# An antibody Fv against the helical face of ClpS

ClpS is an adapter protein that delivers substrates to the bacterial ATP-dependent protease ClpAP. The site is a largely helical surface, where acidic side chains and an arginine lie among hydrophobic and aromatic ones.

Target sequence: MHAPSEIRLTFNQDRPQSNEDDGSGLAVQEAKPILQAPPMYKVVLFNDDYTPMDFVVEVLETFFSLNRELATKIMLTVHTEGRAVCGLFTRDIAETKAMQVNQYARESQHPLLCEIEKDG

Starting Fv: VH: QVQLVQSGAEVKETGESLNISCKVSGNSFYVNHVSWVRQMPGNGLEWMGRINLQVSVQNYRPSFQGHVTISADKSTSTAYLQWRSLKASDTAMYYCARIHDLPPKYKSSEQDYNIWGQGTMVTVSS VL: EIVMTQSPLTLPVTPGAPASISCRSSQSLLLDDGMYFLDWYLQKPGQSPQLLIYLADNRFSGVPDRFSGSGSGTDFTLKISRVEAEDVGVYYCMQTLSDYDFGQGTRLEIK

Computed backbone of the complex, before any changes:
Amino acid sequence: MHAPSEIRLTFNQDRPQSNEDDGSGLAVQEAKPILQAPPMYKVVLFNDDYTPMDFVVEVLETFFSLNRELATKIMLTVHTEGRAVCGLFTRDIAETKAMQVNQYARESQHPLLCEIEKDG
Amino acid sequence: QVQLVQSGAEVKETGESLNISCKVSGNSFYVNHVSWVRQMPGNGLEWMGRINLQVSVQNYRPSFQGHVTISADKSTSTAYLQWRSLKASDTAMYYCARIHDLPPKYKSSEQDYNIWGQGTMVTVSS
Amino acid sequence: EIVMTQSPLTLPVTPGAPASISCRSSQSLLLDDGMYFLDWYLQKPGQSPQLLIYLADNRFSGVPDRFSGSGSGTDFTLKISRVEAEDVGVYYCMQTLSDYDFGQGTRLEIK
Repeated sequence: MHAPSEIRLTFNQDRPQSNEDDGSGLAVQEAKPILQAPPMYKVVLFNDDYTPMDFVVEVLETFFSLNRELATKIMLTVHTEGRAVCGLFTRDIAETKAMQVNQYARESQHPLLCEIEKDG
Repeated sequence: QVQLVQSGAEVKETGESLNISCKVSGNSFYVNHVSWVRQMPGNGLEWMGRINLQVSVQNYRPSFQGHVTISADKSTSTAYLQWRSLKASDTAMYYCARIHDLPPKYKSSEQDYNIWGQGTMVTVSS
Repeated sequence: EIVMTQSPLTLPVTPGAPASISCRSSQSLLLDDGMYFLDWYLQKPGQSPQLLIYLADNRFSGVPDRFSGSGSGTDFTLKISRVEAEDVGVYYCMQTLSDYDFGQGTRLEIK
């Protein structure tokens, strides 16, 4: 039987326990760490008057593995709304993505700004 | 002024390897990516793929994936198109290009960067 | 991959006459904000392709105003109001929405 691993519809989170007593009461178990979804962070691009549109598309394709059509949609959102979310990641990955984008932009002599925001 | 300067014409035989180049000359900081475009004799244009010159990330048209290799040397601002084993059907003109296809920003200067190399004719005989 | 179909494939034109080239895509080239991701190129004999029109109806820098683009969705047109001898060459449409796909080309000839 698939126990437990029933664990899935549970991204909304009722996964309190997959390792409860199975009725024997005598099993010795190594304590498992409590598995919680890590805090997630949005990686966000901000509009400016200098960074070319095709550079923003290139950034989205390169650092967020987006196809060109979706990258262009997100670029247009940055342009029209002033900002757009590029992806959702754990904190360490989001920080790395933002640093990589900002460094790449500065090496390419563009003021494009990428920051992270906690999701929630 | 930025230019894309390609290596010279090649005459090769089936089965030989080949590496042709596309060098960005001038202010290379503004040319971050280069595409390769094939034109077979008497035929139209066909986009093959592109490469980001700074981070060496490629995007291939699926029909060319595995047939050619696109690479770059960041230190010389040069893109390459490579074959391990040429076929007669590889006979074509090959262009490198920086394709501009989006509106300019208010203060951006990059709107003028739709730039094509002069082409490299590759002839492959059986 | 988006299939781009041009017509006619060969277009003989009397000097001074108007010309019209059609391009049809296998899917809509519309993205948000009403932009149509279609470019027109001219390849003159012995030369590299040069951009004429981007985003369906915007003339590229230095392109004479006798060239104009129009269209929407899947159907696009390049018009030349008065063909000149220097306009001889092959015209390509190219979709830019999902990487790049060229049409087959239209050879414009002076008759």

All structures and binding outcomes here are computational predictions, untested by experiment. Numbering is sequential along each chain. Antibody residues are marked VH or VL, and unmarked residues belong to ClpS.

## The heavy-chain loops and the acidic helix

The first mutant combines VH Asn32Met/Ser108Ala with VL Asp32Glu/Tyr100Met. VH Asn32 rests on Glu58 and VL Tyr100 hydrogen-bonds to Arg68, while VH Ser108 and VL Asp32 only graze the target. It scores below the starting design. The pose shifts, with VH Ala108 meeting Pro52 and Asp54 and VL Glu32 reaching Lys73. Those gains probably fail to offset the lost hydrogen bond to Arg68 and the broken salt bridge from VH Arg98 to Asp54.

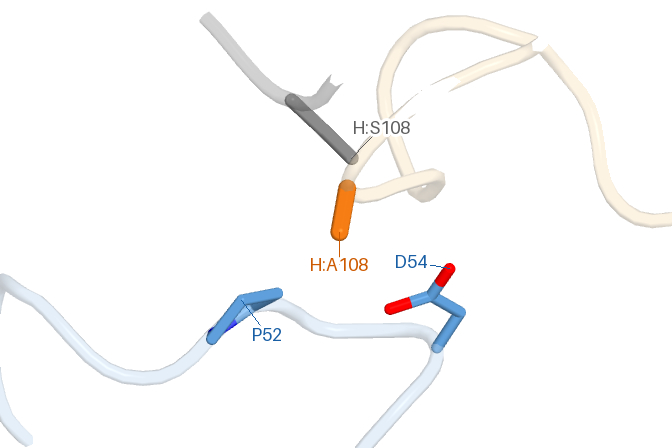
VH Ser108Ala beside Pro52 and Asp54, with the old binder laid onto the new pose, the old side chain gray, the new one orange and target residues blue. Here and below, any dashes link polar atoms that lie close in one sampled model; the text counts only contacts that most of the models share.

Next comes VH Arg50Lys/Ile99Glu. VH Arg50 pairs with Glu61 but lies near the like charge of Arg68, and VH Ile99 has no stable contact. Predicted binding is improved, making this the incumbent. VH Lys50 keeps both neighbors, while VH Glu99 stays off the target. The Fv resettles, bringing VH Asn52 against Thr62 and Tyr104 and giving up salt bridges to Asp54 and Arg68. The new seating may explain the gain, but neither edit can be credited alone.

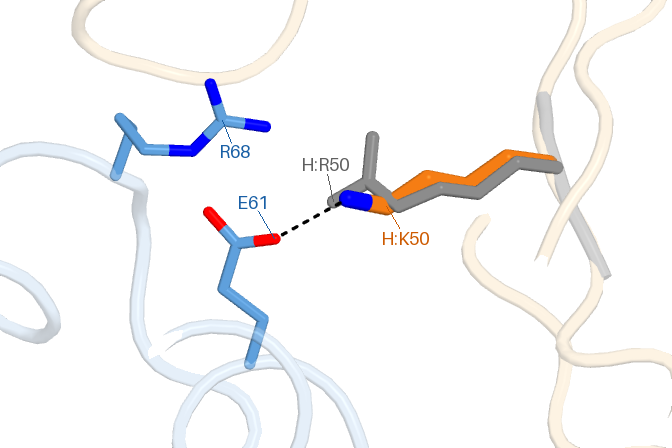
VH Arg50Lys with Glu61 and Arg68, the old binder laid onto the new pose.

## CDR-H3 and the light chain

VH Tyr106Asn is paired with VL Tyr100Trp. In the incumbent, the VH tyrosine lies across Met53, Met75 and Leu76, its backbone bonded to that of Asp54, and the VL tyrosine bonds to Arg68. Predicted affinity falls sharply, and no reliable pose emerges. A small polar asparagine is unlikely to cover that hydrophobic patch, though the bulky tryptophan may share the blame.

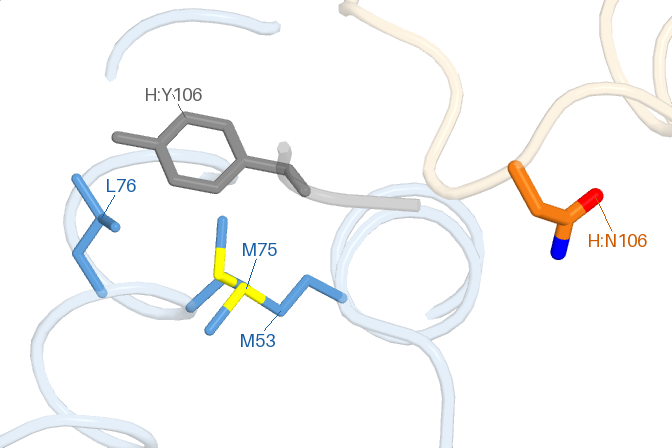
VH Tyr106Asn laid onto the earlier pose, with Met53, Met75 and Leu76.

VL Phe37Met/Ser98Thr replaces a ring lying against Arg68 and a serine hydrogen-bonded to Asn67. The pair is predicted to be harmful. The methionine hardly reaches Arg68, and the threonine touches Asn67 without the bond. A flat ring and an unbranched hydroxyl side chain seem to fit this edge better.

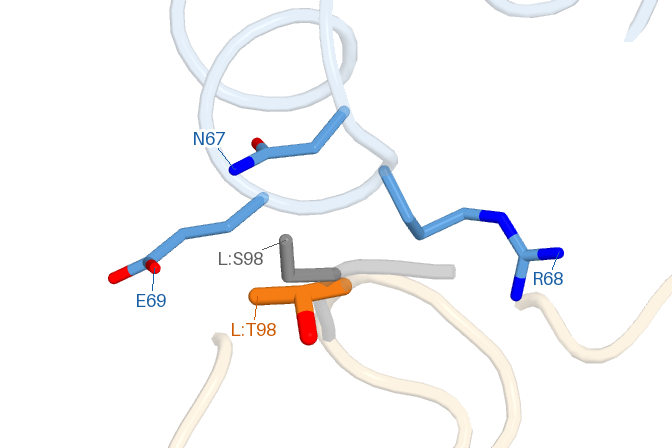
VL Ser98Thr beside Asn67, Arg68 and Glu69.

## Around Tyr104 and Arg68

In VH Asn52Asp/Val55Ile, the original asparagine hydrogen-bonds to Glu58 and Tyr104, and the valine nestles against Phe63 and Tyr104. This mutant scores far below the incumbent and cannot be placed with confidence. Aspartate plausibly swaps a hydrogen-bond donor for repulsion from Glu58, while isoleucine may crowd the aromatic rings.

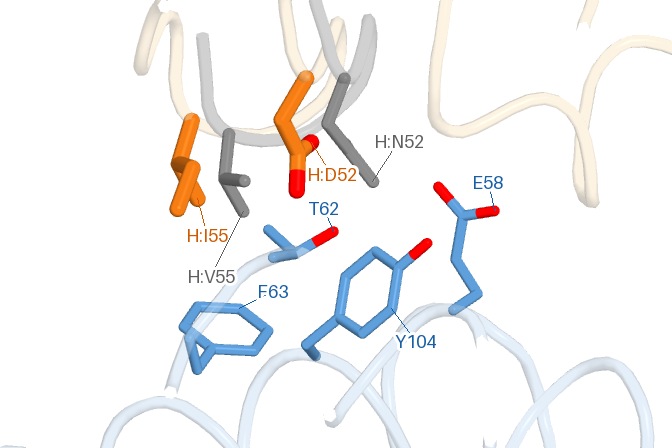
VH Val55Ile and Asn52Asp laid onto the earlier pose, with Glu58, Thr62, Phe63 and Tyr104.

VH Gln54Arg comes with VL Leu97Ala. The glutamine leans on Tyr104, while the leucine touches Glu69 and bonds through its backbone to those of Arg68 and Glu69. Predicted affinity rises, and both edits are carried forward. VH Arg54 stays on Tyr104, adding a salt bridge to Glu107 and a hydrogen bond to Ser108. VL Ala97 keeps the backbone bonds, and VL Phe37 now reaches Glu69. Longer reach on one side and less bulk on the other may both help.

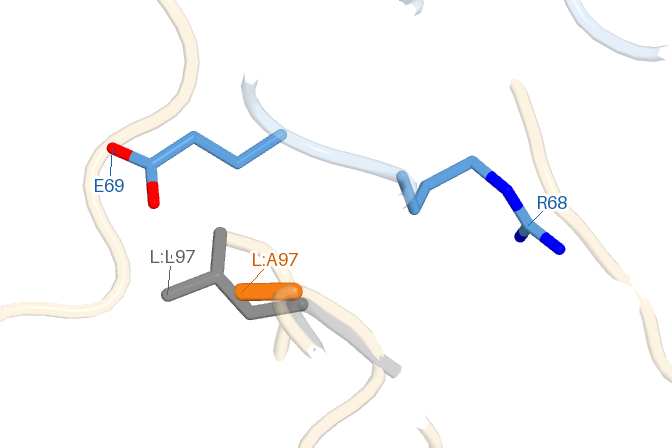
VL Leu97Ala beside Arg68 and Glu69.

VH Phe29Leu/Lys105Arg alters a phenylalanine with no lasting contact and a lysine that brushes Met53. Predicted binding is essentially unchanged, so the incumbent stays. The replacements engage ClpS no more than the originals, as might be expected of conservative edits at the margin.

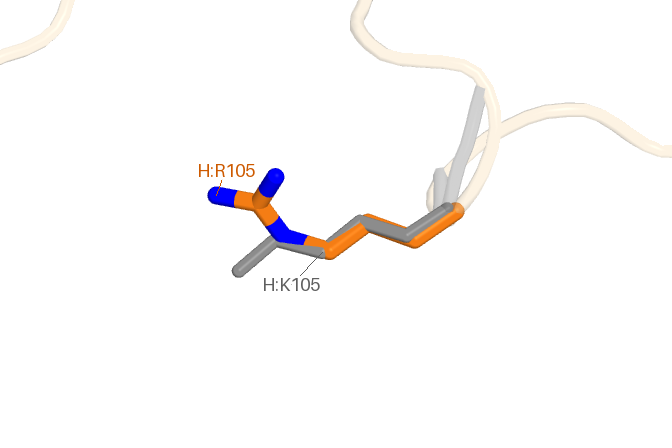
VH Lys105Arg, with no target residue near enough to draw.

VH Arg54Lys with VL Ala97Ser revisits the residue spanning Tyr104, Glu107 and Ser108 and the one backbone-bonded to Arg68 and Glu69. The combination is predicted to be harmless but no real advance, and is not kept. Serine preserves the backbone bonds, and lysine retains only the packing on Tyr104. The arginine's polar contacts may therefore matter less than a long side chain lying against that ring.

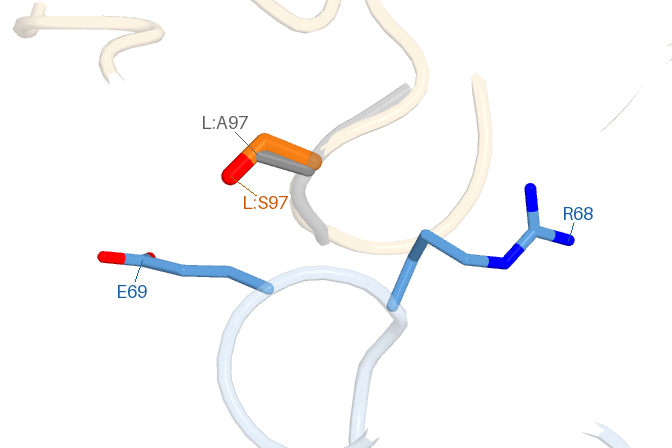
VL Ala97Ser beside Arg68 and Glu69.

## The middle of the site

VH Lys50Arg/Ser108Val changes the lysine paired with Glu61 and a serine resting on Pro52. Predicted affinity is lower. The arginine misses Glu61 yet remains near Arg68, the valine leaves Pro52, and VH Tyr106 loses Asp54, Met75 and Leu76. Arginine did reach Glu61 in the starting design, so the trouble may be this particular pose, or a branched valine disturbing CDR-H3.

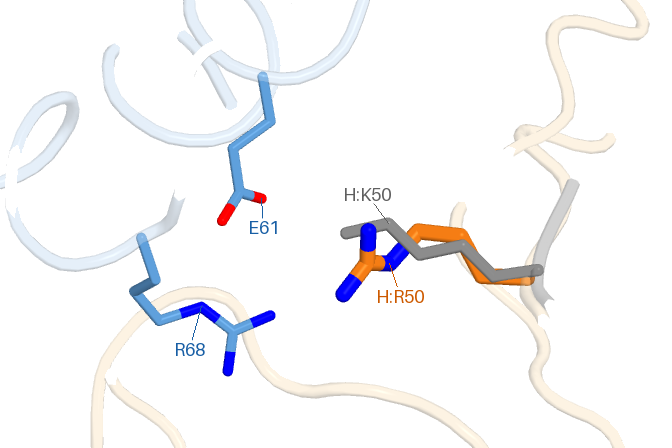
VH Lys50Arg with Glu61 and Arg68.

The next mutant joins VH His33Phe/Val57Ile to VL Asp99Gln/Tyr100Glu. VH His33 and VL Asp99 have no persistent contacts in the incumbent, VH Val57 touches Thr62, and VL Tyr100 bonds to Arg68. It scores above the incumbent and takes its place. VH Phe33 spreads over Glu58, Glu61 and Thr62, and VH Ile57 extends to Phe63. VL Gln99 skims Asn67, VL Glu100 makes no steady contact, and VH Arg54 loses Glu107. Fuller packing along the helix is the likeliest benefit, though no edit is tested alone.

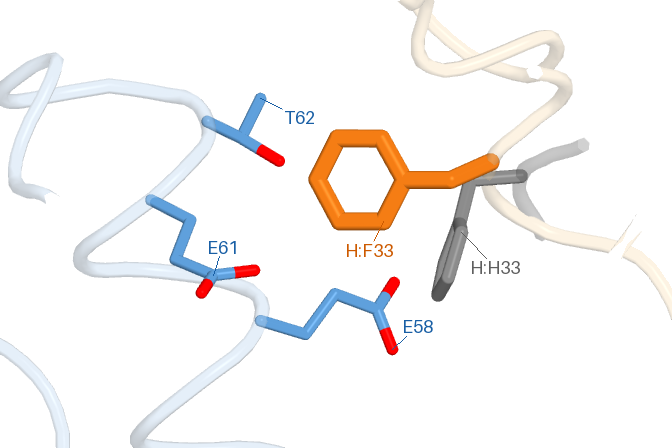
VH His33Phe with Glu58, Glu61 and Thr62.

## CDR-H2 and its neighbors

VH Arg54Phe/Asp101Glu replaces the arginine on Tyr104 and Ser108 and an aspartate with a backbone-mediated hydrogen bond to Arg68. Predicted binding is greatly reduced. Phenylalanine still meets Tyr104 but cannot bond to Ser108, and glutamate scarcely touches Arg68. These modest losses do not fully explain so large a drop.

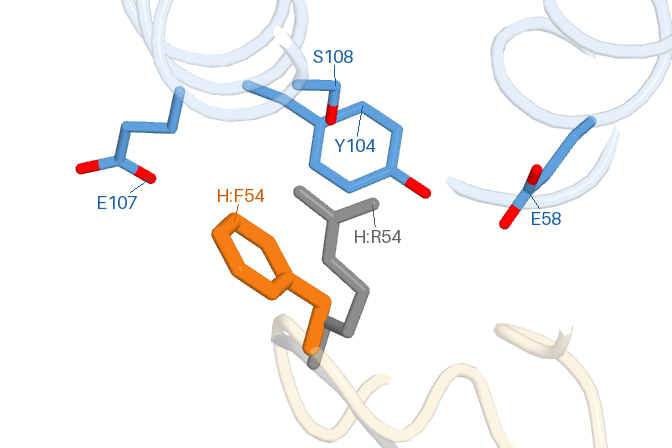
VH Arg54Phe with Glu58, Tyr104, Glu107 and Ser108.

VH Asn52His/Asp101Arg is combined with VL Met35Leu/Ala97Leu. Beforehand, VH Asn52 bonds to Thr62 and Tyr104, VH Asp101 to Arg68, and VL Ala97 to the backbone of Arg68 and Glu69, while VL Met35 is free. Predicted affinity falls steeply. The histidine bonds to Glu58 and Tyr104, VL Leu97 packs against Glu69, and VL Leu35 stays clear. However, VH Phe33 loses both glutamates and VH Lys50 its salt bridge. Histidine may displace these neighbors, and VH Arg101 trades a hydrogen bond for a positive charge near Arg68.

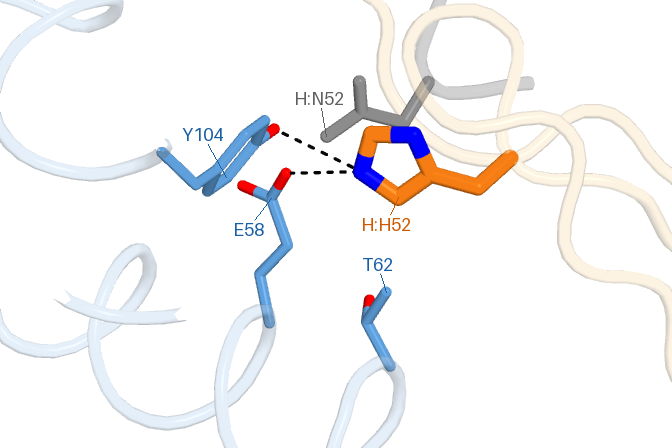
VH Asn52His with Glu58, Thr62 and Tyr104.

VH Phe33Pro/Arg54Gly/Ile57Val/Tyr106Asn changes, respectively, the residues covering Glu58 to Thr62, Tyr104 and Ser108, Thr62 and Phe63, and the Met53 patch. It scores far below the incumbent. In a shifted pose, proline keeps only Glu58, glycine hardly meets Tyr104, and valine and asparagine lose steady contact. Shrinking so many side chains presumably leaves too little buried surface.

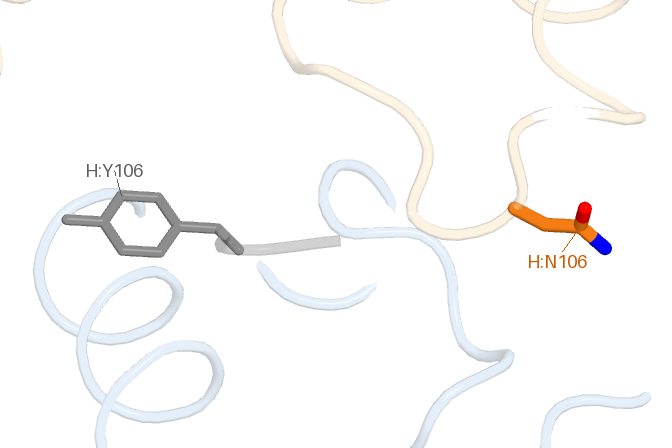
VH Tyr106Asn, the old binder laid onto the new pose, with no target residue within drawing range.

VH Phe33His/Arg54Ser/Ile57Trp/Lys107Met alters the same packing on the acidic helix, Tyr104 and Phe63, plus a lysine that grazes Asp54. The set is predicted to be very harmful. Histidine and serine make only glancing contact, as does methionine. Tryptophan bonds to the Thr62 backbone but misses Phe63, and VH Asn32 and VH Asn52 lose their bonds to Glu58 and Thr62. Looser packing along the helix again seems likely.

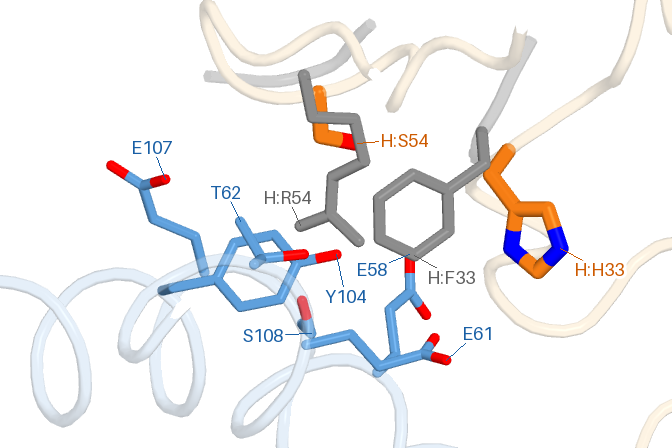
VH Phe33His and Arg54Ser with Glu58, Glu61, Thr62, Tyr104, Glu107 and Ser108.

VH Arg54Ala with VL Phe37Gln removes the side chain on Tyr104 and Ser108 and the ring against Arg68 and Glu69. Predicted affinity is much lower, and no dependable pose is found. Weakening two separate parts of the interface together may be more than it can absorb.

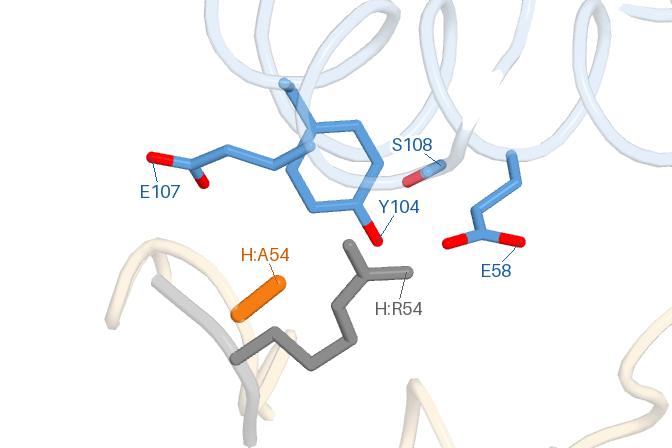
VH Arg54Ala laid onto the earlier pose, with Glu58, Tyr104, Glu107 and Ser108.

## What this surface asks of a binder

The best design carries VH His33Phe/Arg50Lys/Gln54Arg/Val57Ile/Ile99Glu and VL Leu97Ala/Asp99Gln/Tyr100Glu. It scores far above the start, with a confidently predicted interface.

Final Fv: VH: QVQLVQSGAEVKETGESLNISCKVSGNSFYVNFVSWVRQMPGNGLEWMGKINLRVSIQNYRPSFQGHVTISADKSTSTAYLQWRSLKASDTAMYYCAREHDLPPKYKSSEQDYNIWGQGTMVTVSS VL: EIVMTQSPLTLPVTPGAPASISCRSSQSLLLDDGMYFLDWYLQKPGQSPQLLIYLADNRFSGVPDRFSGSGSGTDFTLKISRVEAEDVGVYYCMQTASQEDFGQGTRLEIK

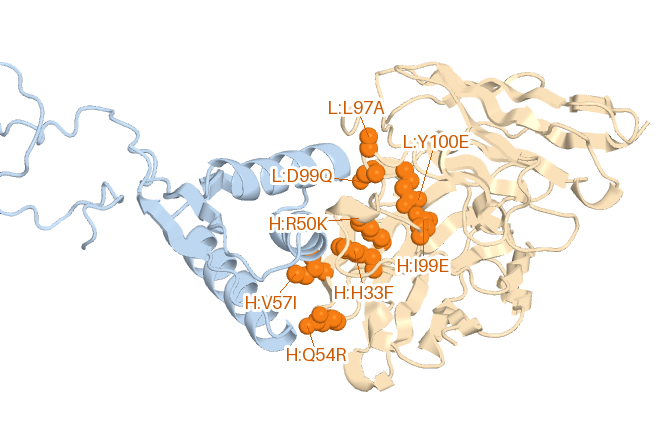
The final complex, ClpS pale blue and the Fv pale orange, with side chains that differ from the start as orange spheres.

Since the edits all came in groups, individual preferences are inferences. Along the acidic helix, the predictions favor phenylalanine at VH 33, lysine at VH 50 opposite Glu61, and asparagines at VH 32 and VH 52 to bond with Glu58, Thr62 and Tyr104. Around Phe63 and Tyr104 they favor valine at VH 55, isoleucine at VH 57, and a long basic side chain at VH 54.

In CDR-H3, they favor tyrosine at VH 106 over Met53, Met75 and Leu76, serine at VH 108 beside Pro52 and Asp54, and aspartate at VH 101 near Arg68. The light chain does best with a ring at VL 37, a small residue at VL 97 whose backbone meets Arg68 and Glu69, and serine at VL 98 for Asn67.

The predictions argue against a short or aromatic residue at VH 54, aspartate or histidine at VH 52, added positive charge beside Arg68, and giving up the rings at VH 33, VH 106 or VL 37. Overall, close packing appears to count for more here than extra salt bridges.